# Side-chain changes in a nanobody against an ABM domain-containing protein

The target was an ABM domain-containing protein: MKNLKTDKIITLAELTIHPEFVEEVLPLANDTRKHILLEEGCESFSLLRKTDNPNVLVIFATYTSKQTYEWHLEQEYVKQFFAFLEGKLTEKPRMSYLGEL

The starting nanobody, numbered sequentially rather than by an antibody scheme, was: DVQLVESGGGLVQAGGSLRLSCAASGFTFSKYTMYWGRQAPGKGREWVSDIGMKGGVAYYASSVKGRFTISRDNAKNTLYLQMNNLKPEDTALYYCVKGSLWQPPEDGVWGQGTQVTVSS

All structures and outcomes described here were computed rather than measured, and remain plausible but untested predictions.

1. Leu101Met, in the binder's CDR3, left predicted binding essentially unchanged. Leucine had rested against target Lys92 and Pro93, and methionine lay against the same residues. A more flexible hydrophobic side chain apparently covered this surface about as well, and the starting design was retained.

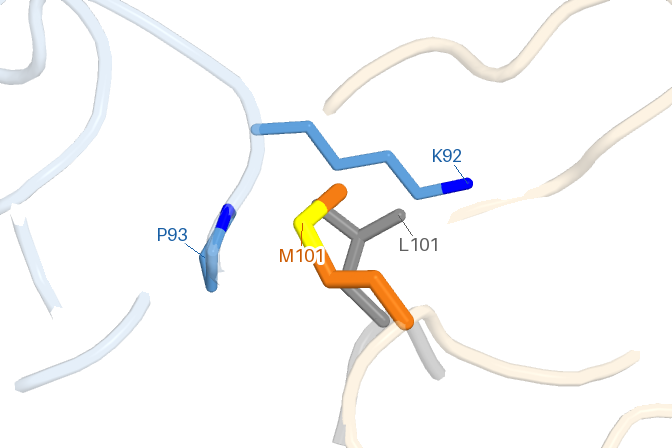
Leu101Met beside target Lys92 and Pro93, with the old side chain in gray, the new one in orange and target residues in blue. In every panel, a dashed line is a polar contact in that particular model; the discussion ignores those that don't recur across predictions.

2. Leu101Ile had a neutral predicted effect. Isoleucine branches closer to the backbone than leucine does, yet it also reached target Lys92 and Pro93. The position seemed tolerant of shape among nonpolar side chains of this size. Leu101 stayed.

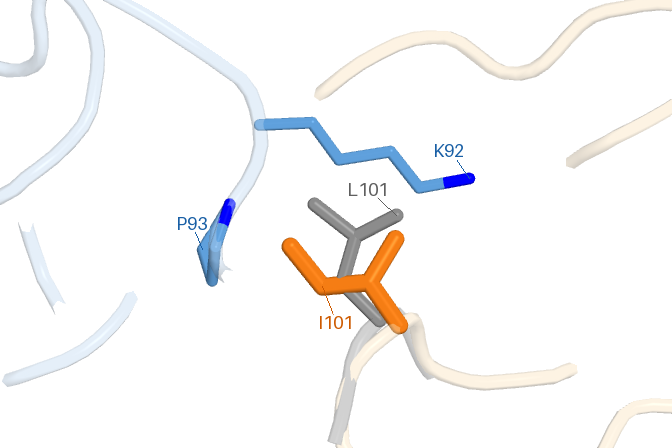
Leu101Ile with target Lys92 and Pro93.

3. Pro104Phe, also in CDR3, was strongly disfavored by the calculation. Proline had sat against target Tyr97, whereas the phenylalanine variant could not be placed reliably on the target. The larger ring may have been hard to accommodate, or the loop may have missed the restraint that proline puts on a backbone.

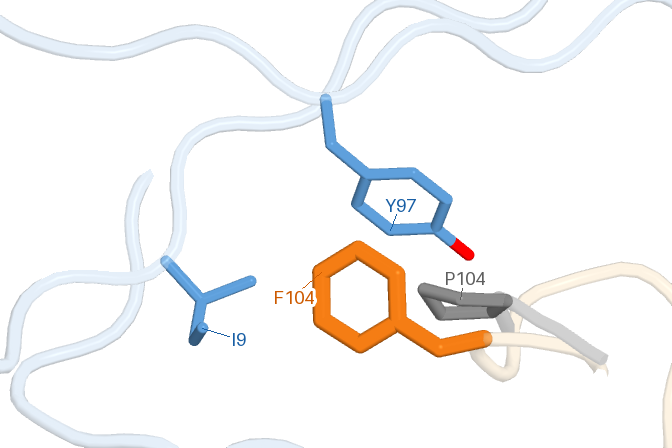
Pro104Phe with target Ile9 and Tyr97.

4. Tyr59Phe, in CDR2, reduced predicted binding. The tyrosine had lain along target Glu91 and Lys92, and without it the modelled complex became uncertain. Since phenylalanine lacks only the hydroxyl, that polar group probably helped the ring suit its charged surroundings, although no specific hydrogen bond accounted for the loss.

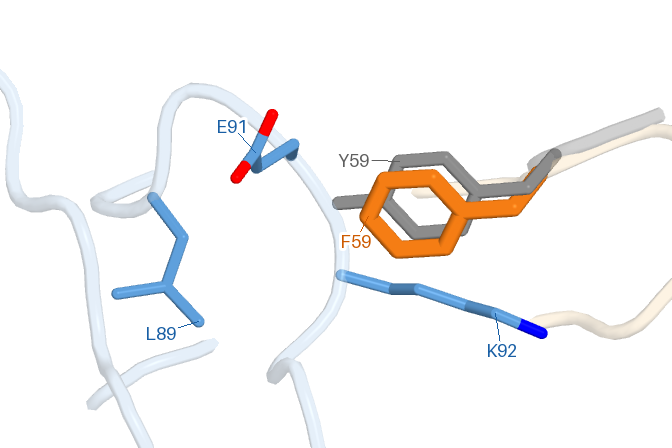
Tyr59Phe near target Leu89, Glu91 and Lys92.

5. Gly52Arg, in CDR2, had a large negative predicted effect. Glycine had only grazed target Glu86, and the variant yielded no dependable binding geometry. Arginine might seem a natural partner for a nearby glutamate, but an ion pair needs room to form. The loop may have lacked that room, or needed a backbone shape that glycine adopts more easily.

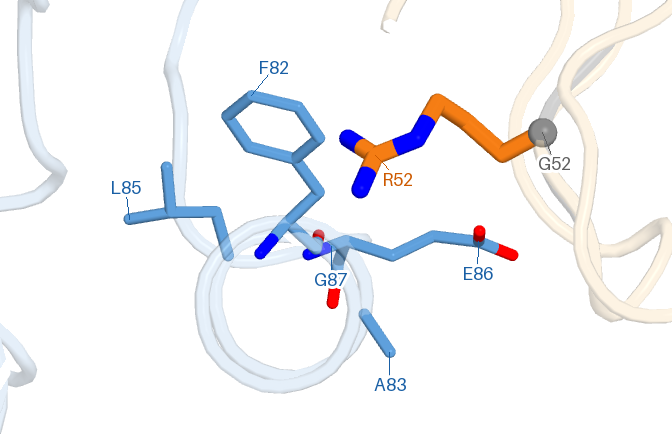
Gly52Arg laid onto the earlier design's pose, with target Phe82, Ala83, Leu85, Glu86 and Gly87.

6. With Gln103Thr, in CDR3, predicted binding fell sharply. Glutamine had leaned on target Leu73 and formed a backbone hydrogen bond to target Tyr97, but the threonine variant's contacts could not be assigned with confidence. Being shorter and branched near the backbone, threonine may have fallen short of the target leucine or distorted the loop.

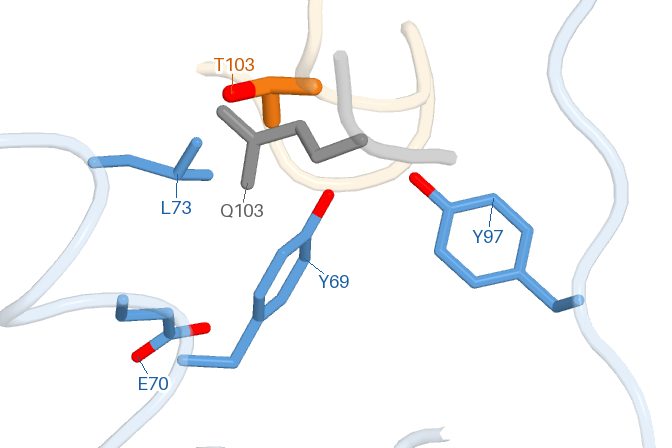
Gln103Thr among target Tyr69, Glu70, Leu73 and Tyr97.

7. The calculation strongly disfavored Tyr59Asp. The change removed the CDR2 ring that had covered target Glu91 and Lys92, and no trustworthy arrangement of the complex emerged. Aspartate offers little packing surface and would bring a negative charge near the target glutamate, which could explain why it fared worse than phenylalanine had.

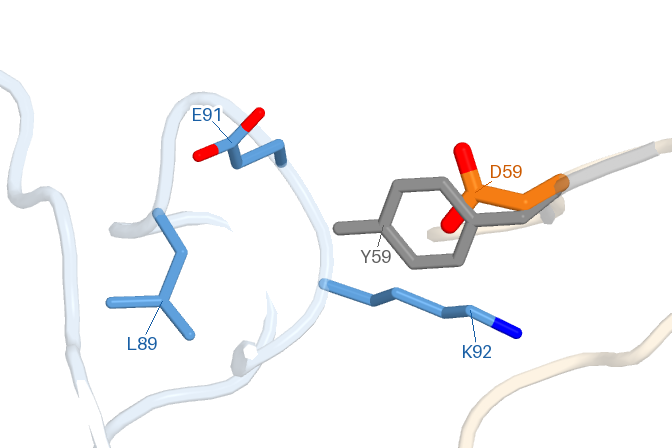
Tyr59Asp superimposed on the earlier design's pose, with target Leu89, Glu91 and Lys92.

8. Trp102Phe, in CDR3, improved predicted binding. Tryptophan had occupied a hydrophobic patch formed by target Leu15, Phe82, Leu85, Pro93 and Met95. Phenylalanine gave up Leu85 but kept the rest, along with the backbone hydrogen bond to target Tyr69. Elsewhere, binder Gly55 and Gly56 gained backbone hydrogen bonds to target Glu86, while binder Trp47, in the framework, lost contact with target Lys92. The smaller ring may have let CDR2 settle more closely against the target. This variant became the best design so far.

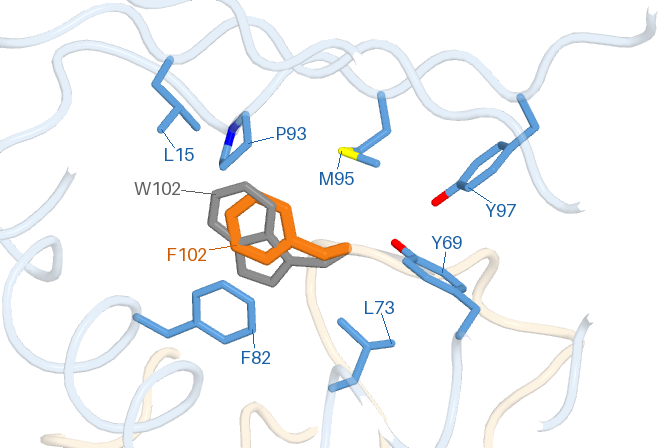
Trp102Phe among target Leu15, Tyr69, Leu73, Phe82, Pro93, Met95 and Tyr97.

9. Pro104Leu, made on the Phe102 design, left predicted binding about the same. Leucine took over proline's contact with target Tyr97, but its neighbors shifted. Binder Leu101 traded target Lys92 for Phe82, binder Phe102 traded target Met95 for Ala13, and binder Trp47 returned to target Lys92. Binder Gln103 lost its backbone hydrogen bond to target Tyr97. The gains and losses apparently cancelled, suggesting that proline's ring was not indispensable. The change was not carried forward.

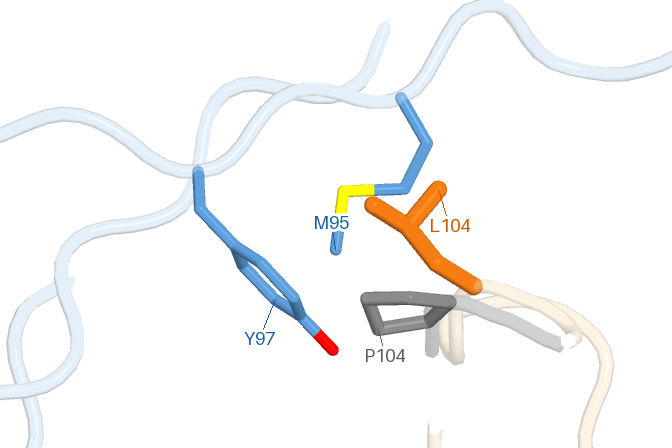
Pro104Leu beside target Met95 and Tyr97.

10. Leu101Asp greatly reduced predicted binding. The CDR3 leucine had covered target Lys92 and Pro93, whereas aspartate left the binder without a well-defined placement. Given that methionine and isoleucine had been tolerated, this position probably relied on nonpolar contact. A lysine offers a hydrocarbon stem as well as a charge, so its presence need not call for an acidic partner.

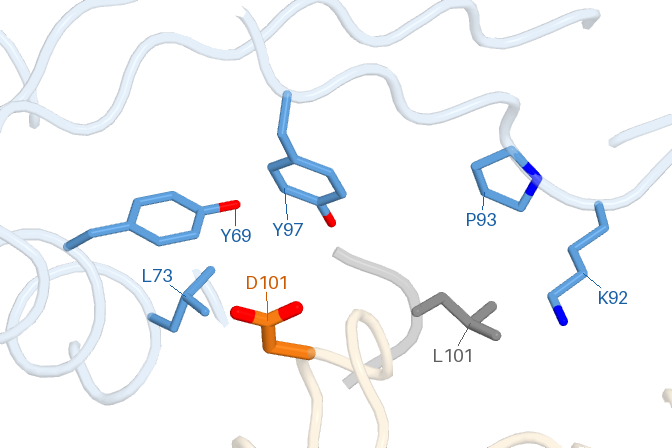
Leu101Asp laid onto the earlier design's pose, with target Tyr69, Leu73, Lys92, Pro93 and Tyr97.

11. For Pro104Gly, the predicted effect was strongly negative. Glycine had no side chain to replace proline's contact with target Tyr97, and the complex could not be modelled convincingly. Because leucine had been acceptable, the likely causes were the lost packing and the unusual freedom that glycine gave to CDR3.

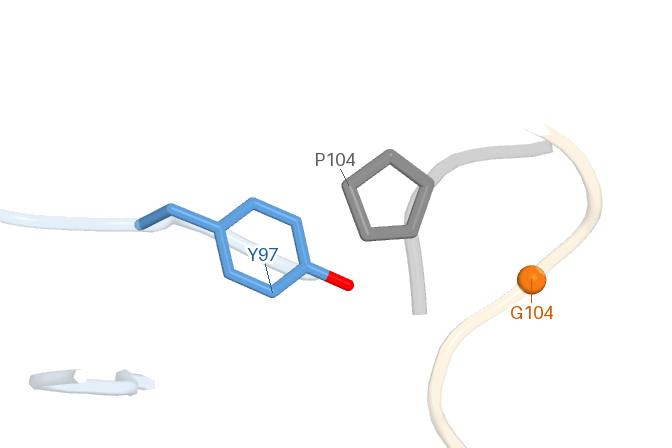
Pro104Gly overlaid on the earlier design's pose, with target Tyr97.

12. Phe102Pro was heavily disfavored by the calculation. Phenylalanine had contacted target Leu15, Phe82, Pro93 and Met95, with a backbone hydrogen bond to target Tyr69. The proline variant found no reliable fit. Proline is too small to span such a patch, restricts the backbone and has no amide hydrogen to donate, so both packing and loop geometry may have suffered.

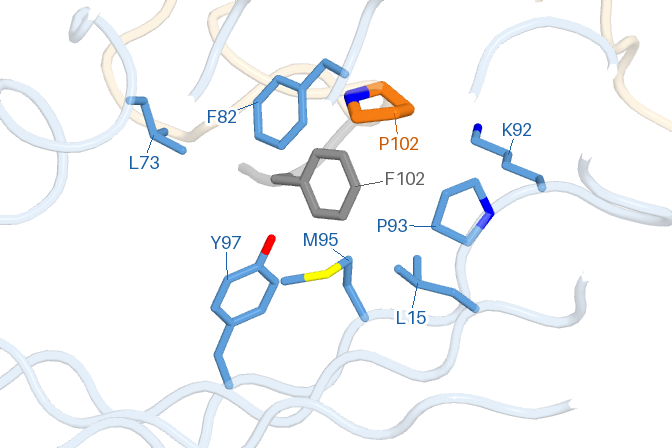
Phe102Pro placed on the earlier design's pose, among target residues including Leu15, Phe82, Pro93 and Met95.

13. Lys31Asp, a charge reversal in CDR1, had a positive predicted effect. Lysine had formed a salt bridge with target Glu76, and aspartate instead rested against target Lys79. With opposite target charges so close together, the binder's lysine may have been attracted by one and repelled by the other, and a short acidic residue perhaps struck a better balance. The best design so far now carried Lys31Asp/Trp102Phe.

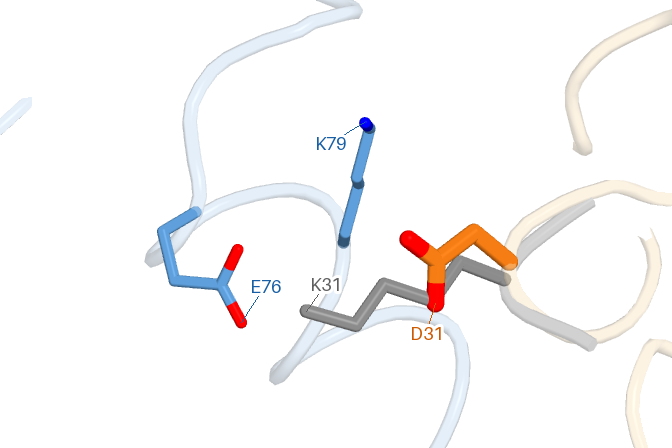
Lys31Asp with target Glu76 and Lys79.

14. Predicted binding was much reduced by Tyr32Lys, at the next CDR1 position. Tyrosine had both packed against and hydrogen-bonded to target Glu74 and Lys79. Lysine formed a salt bridge with the glutamate but preserved none of those interactions. The ion pair apparently could not replace a ring that supplied surface and polar contacts together, and target Lys79 may also have repelled the new charge.

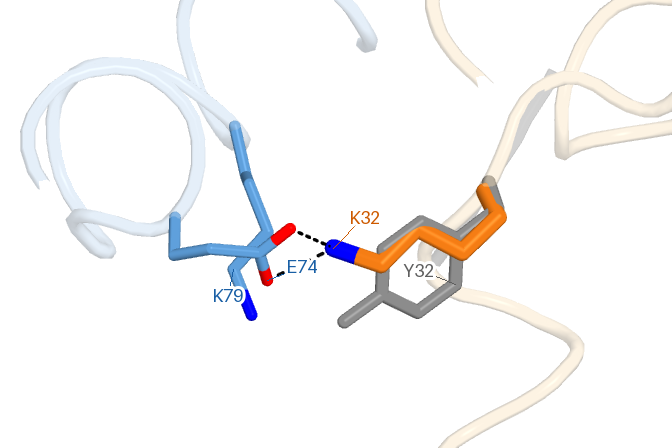
Tyr32Lys beside target Glu74 and Lys79.

15. Pro104Tyr produced a large drop in predicted binding. Tyrosine kept the contact with target Tyr97, added packing against target Met95 and hydrogen-bonded to that methionine's backbone. Further along CDR3, however, binder Asp107 lost its salt bridge with target Lys66. Together with the phenylalanine result, this suggested that an aromatic ring here disturbed the loop at a cost greater than any local gain.

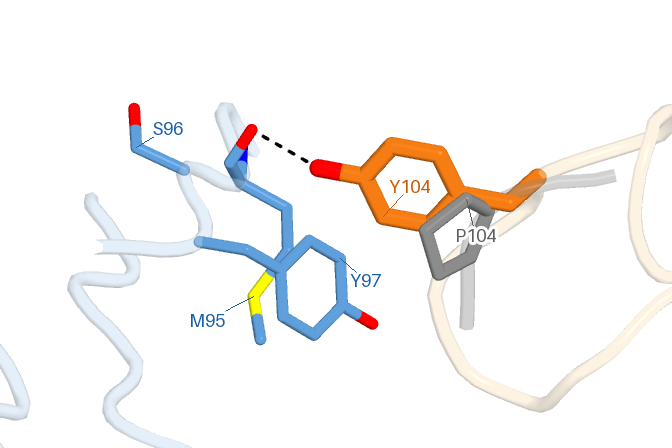
Pro104Tyr alongside target Met95, Ser96 and Tyr97.

16. Gly55Lys, in CDR2, was strongly disfavored by the calculation. Lysine retained glycine's backbone hydrogen bond to target Glu86, packed against that residue and bonded to its backbone. Binder Val57 also gained a backbone hydrogen bond to it. Meanwhile, binder Lys54 lost its packing on target Glu86 and its hydrogen bond to the backbone of target Ala83. The new side chain may have displaced its neighbor or strained the turn, but the contacts alone did not explain so large a penalty.

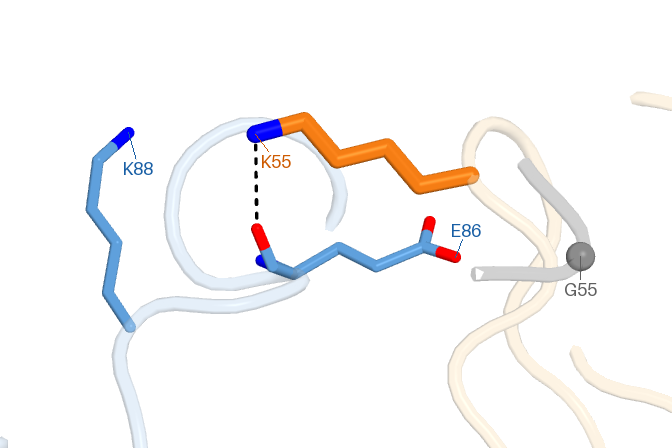
Gly55Lys near target Glu86 and Lys88.

17. Ser100His, in CDR3, improved predicted binding. Serine had scarcely reached target Leu73 and Phe82. Histidine lay against target Leu73 and hydrogen-bonded to target Glu74. Its ring offers both a flat surface and polar nitrogens, which probably suited an underfilled spot where a hydrophobic residue adjoined an acidic one. The change was kept.

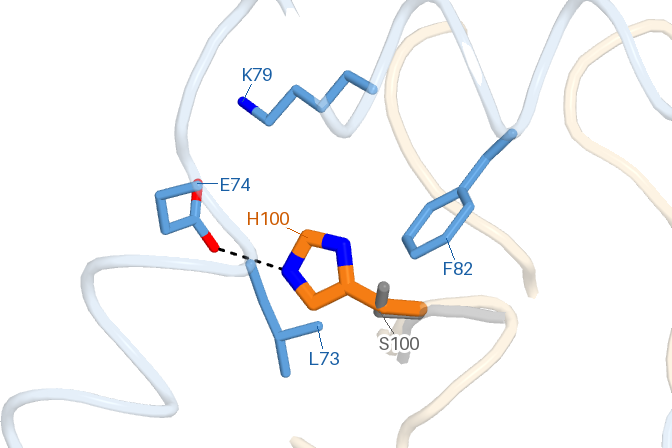
Ser100His among target Leu73, Glu74, Lys79 and Phe82.

The best design overall was Lys31Asp/Ser100His/Trp102Phe, with a confidently modelled interface and greatly improved predicted binding relative to the start: DVQLVESGGGLVQAGGSLRLSCAASGFTFSDYTMYWGRQAPGKGREWVSDIGMKGGVAYYASSVKGRFTISRDNAKNTLYLQMNNLKPEDTALYYCVKGHLFQPPEDGVWGQGTQVTVSS

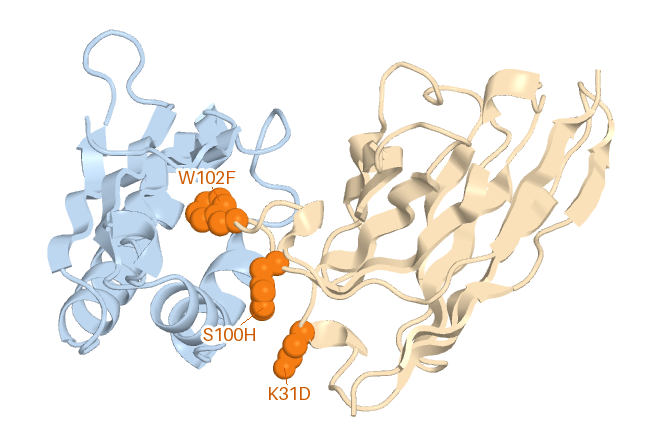
The whole final complex, with the target in pale blue, the binder in pale orange and the side chains changed by Lys31Asp/Ser100His/Trp102Phe as orange spheres.

Against this target, the predictions favored a hydrophobic center supplied by CDR3. Binder position 102 did best with phenylalanine, which in the final model met target Ala13, Leu15, Ile59, Phe82 and Pro93. Position 101 accepted medium-sized nonpolar residues, and position 104 accepted proline or leucine against target Tyr97. Beside target Leu73, histidine was preferred to serine at binder position 100, and glutamine to threonine at 103.

Around that center, the predictions favored polar groups matched to the target's charged residues. In the final model, binder Asp31 formed a salt bridge with target Lys79 despite lying near target Glu76. Binder Tyr32 engaged target Glu74 and Lys79, and binder Tyr59 covered target Glu91 and Lys92. The CDR2 backbone from Met53 to Val57 hydrogen-bonded to target Glu86. Binder Asp50 and Asp107 paired with target Lys92 and Lys66, respectively, although neither aspartate was varied.

The predictions argued against long basic side chains in place of binder Gly52 or Gly55, aspartate at 101, proline at 102, and glycine or aromatic rings at 104. They also disfavored every replacement tried for binder Tyr32 and Tyr59. Overall, they favored side chains that fitted their own site while leaving the surrounding loop contacts largely intact.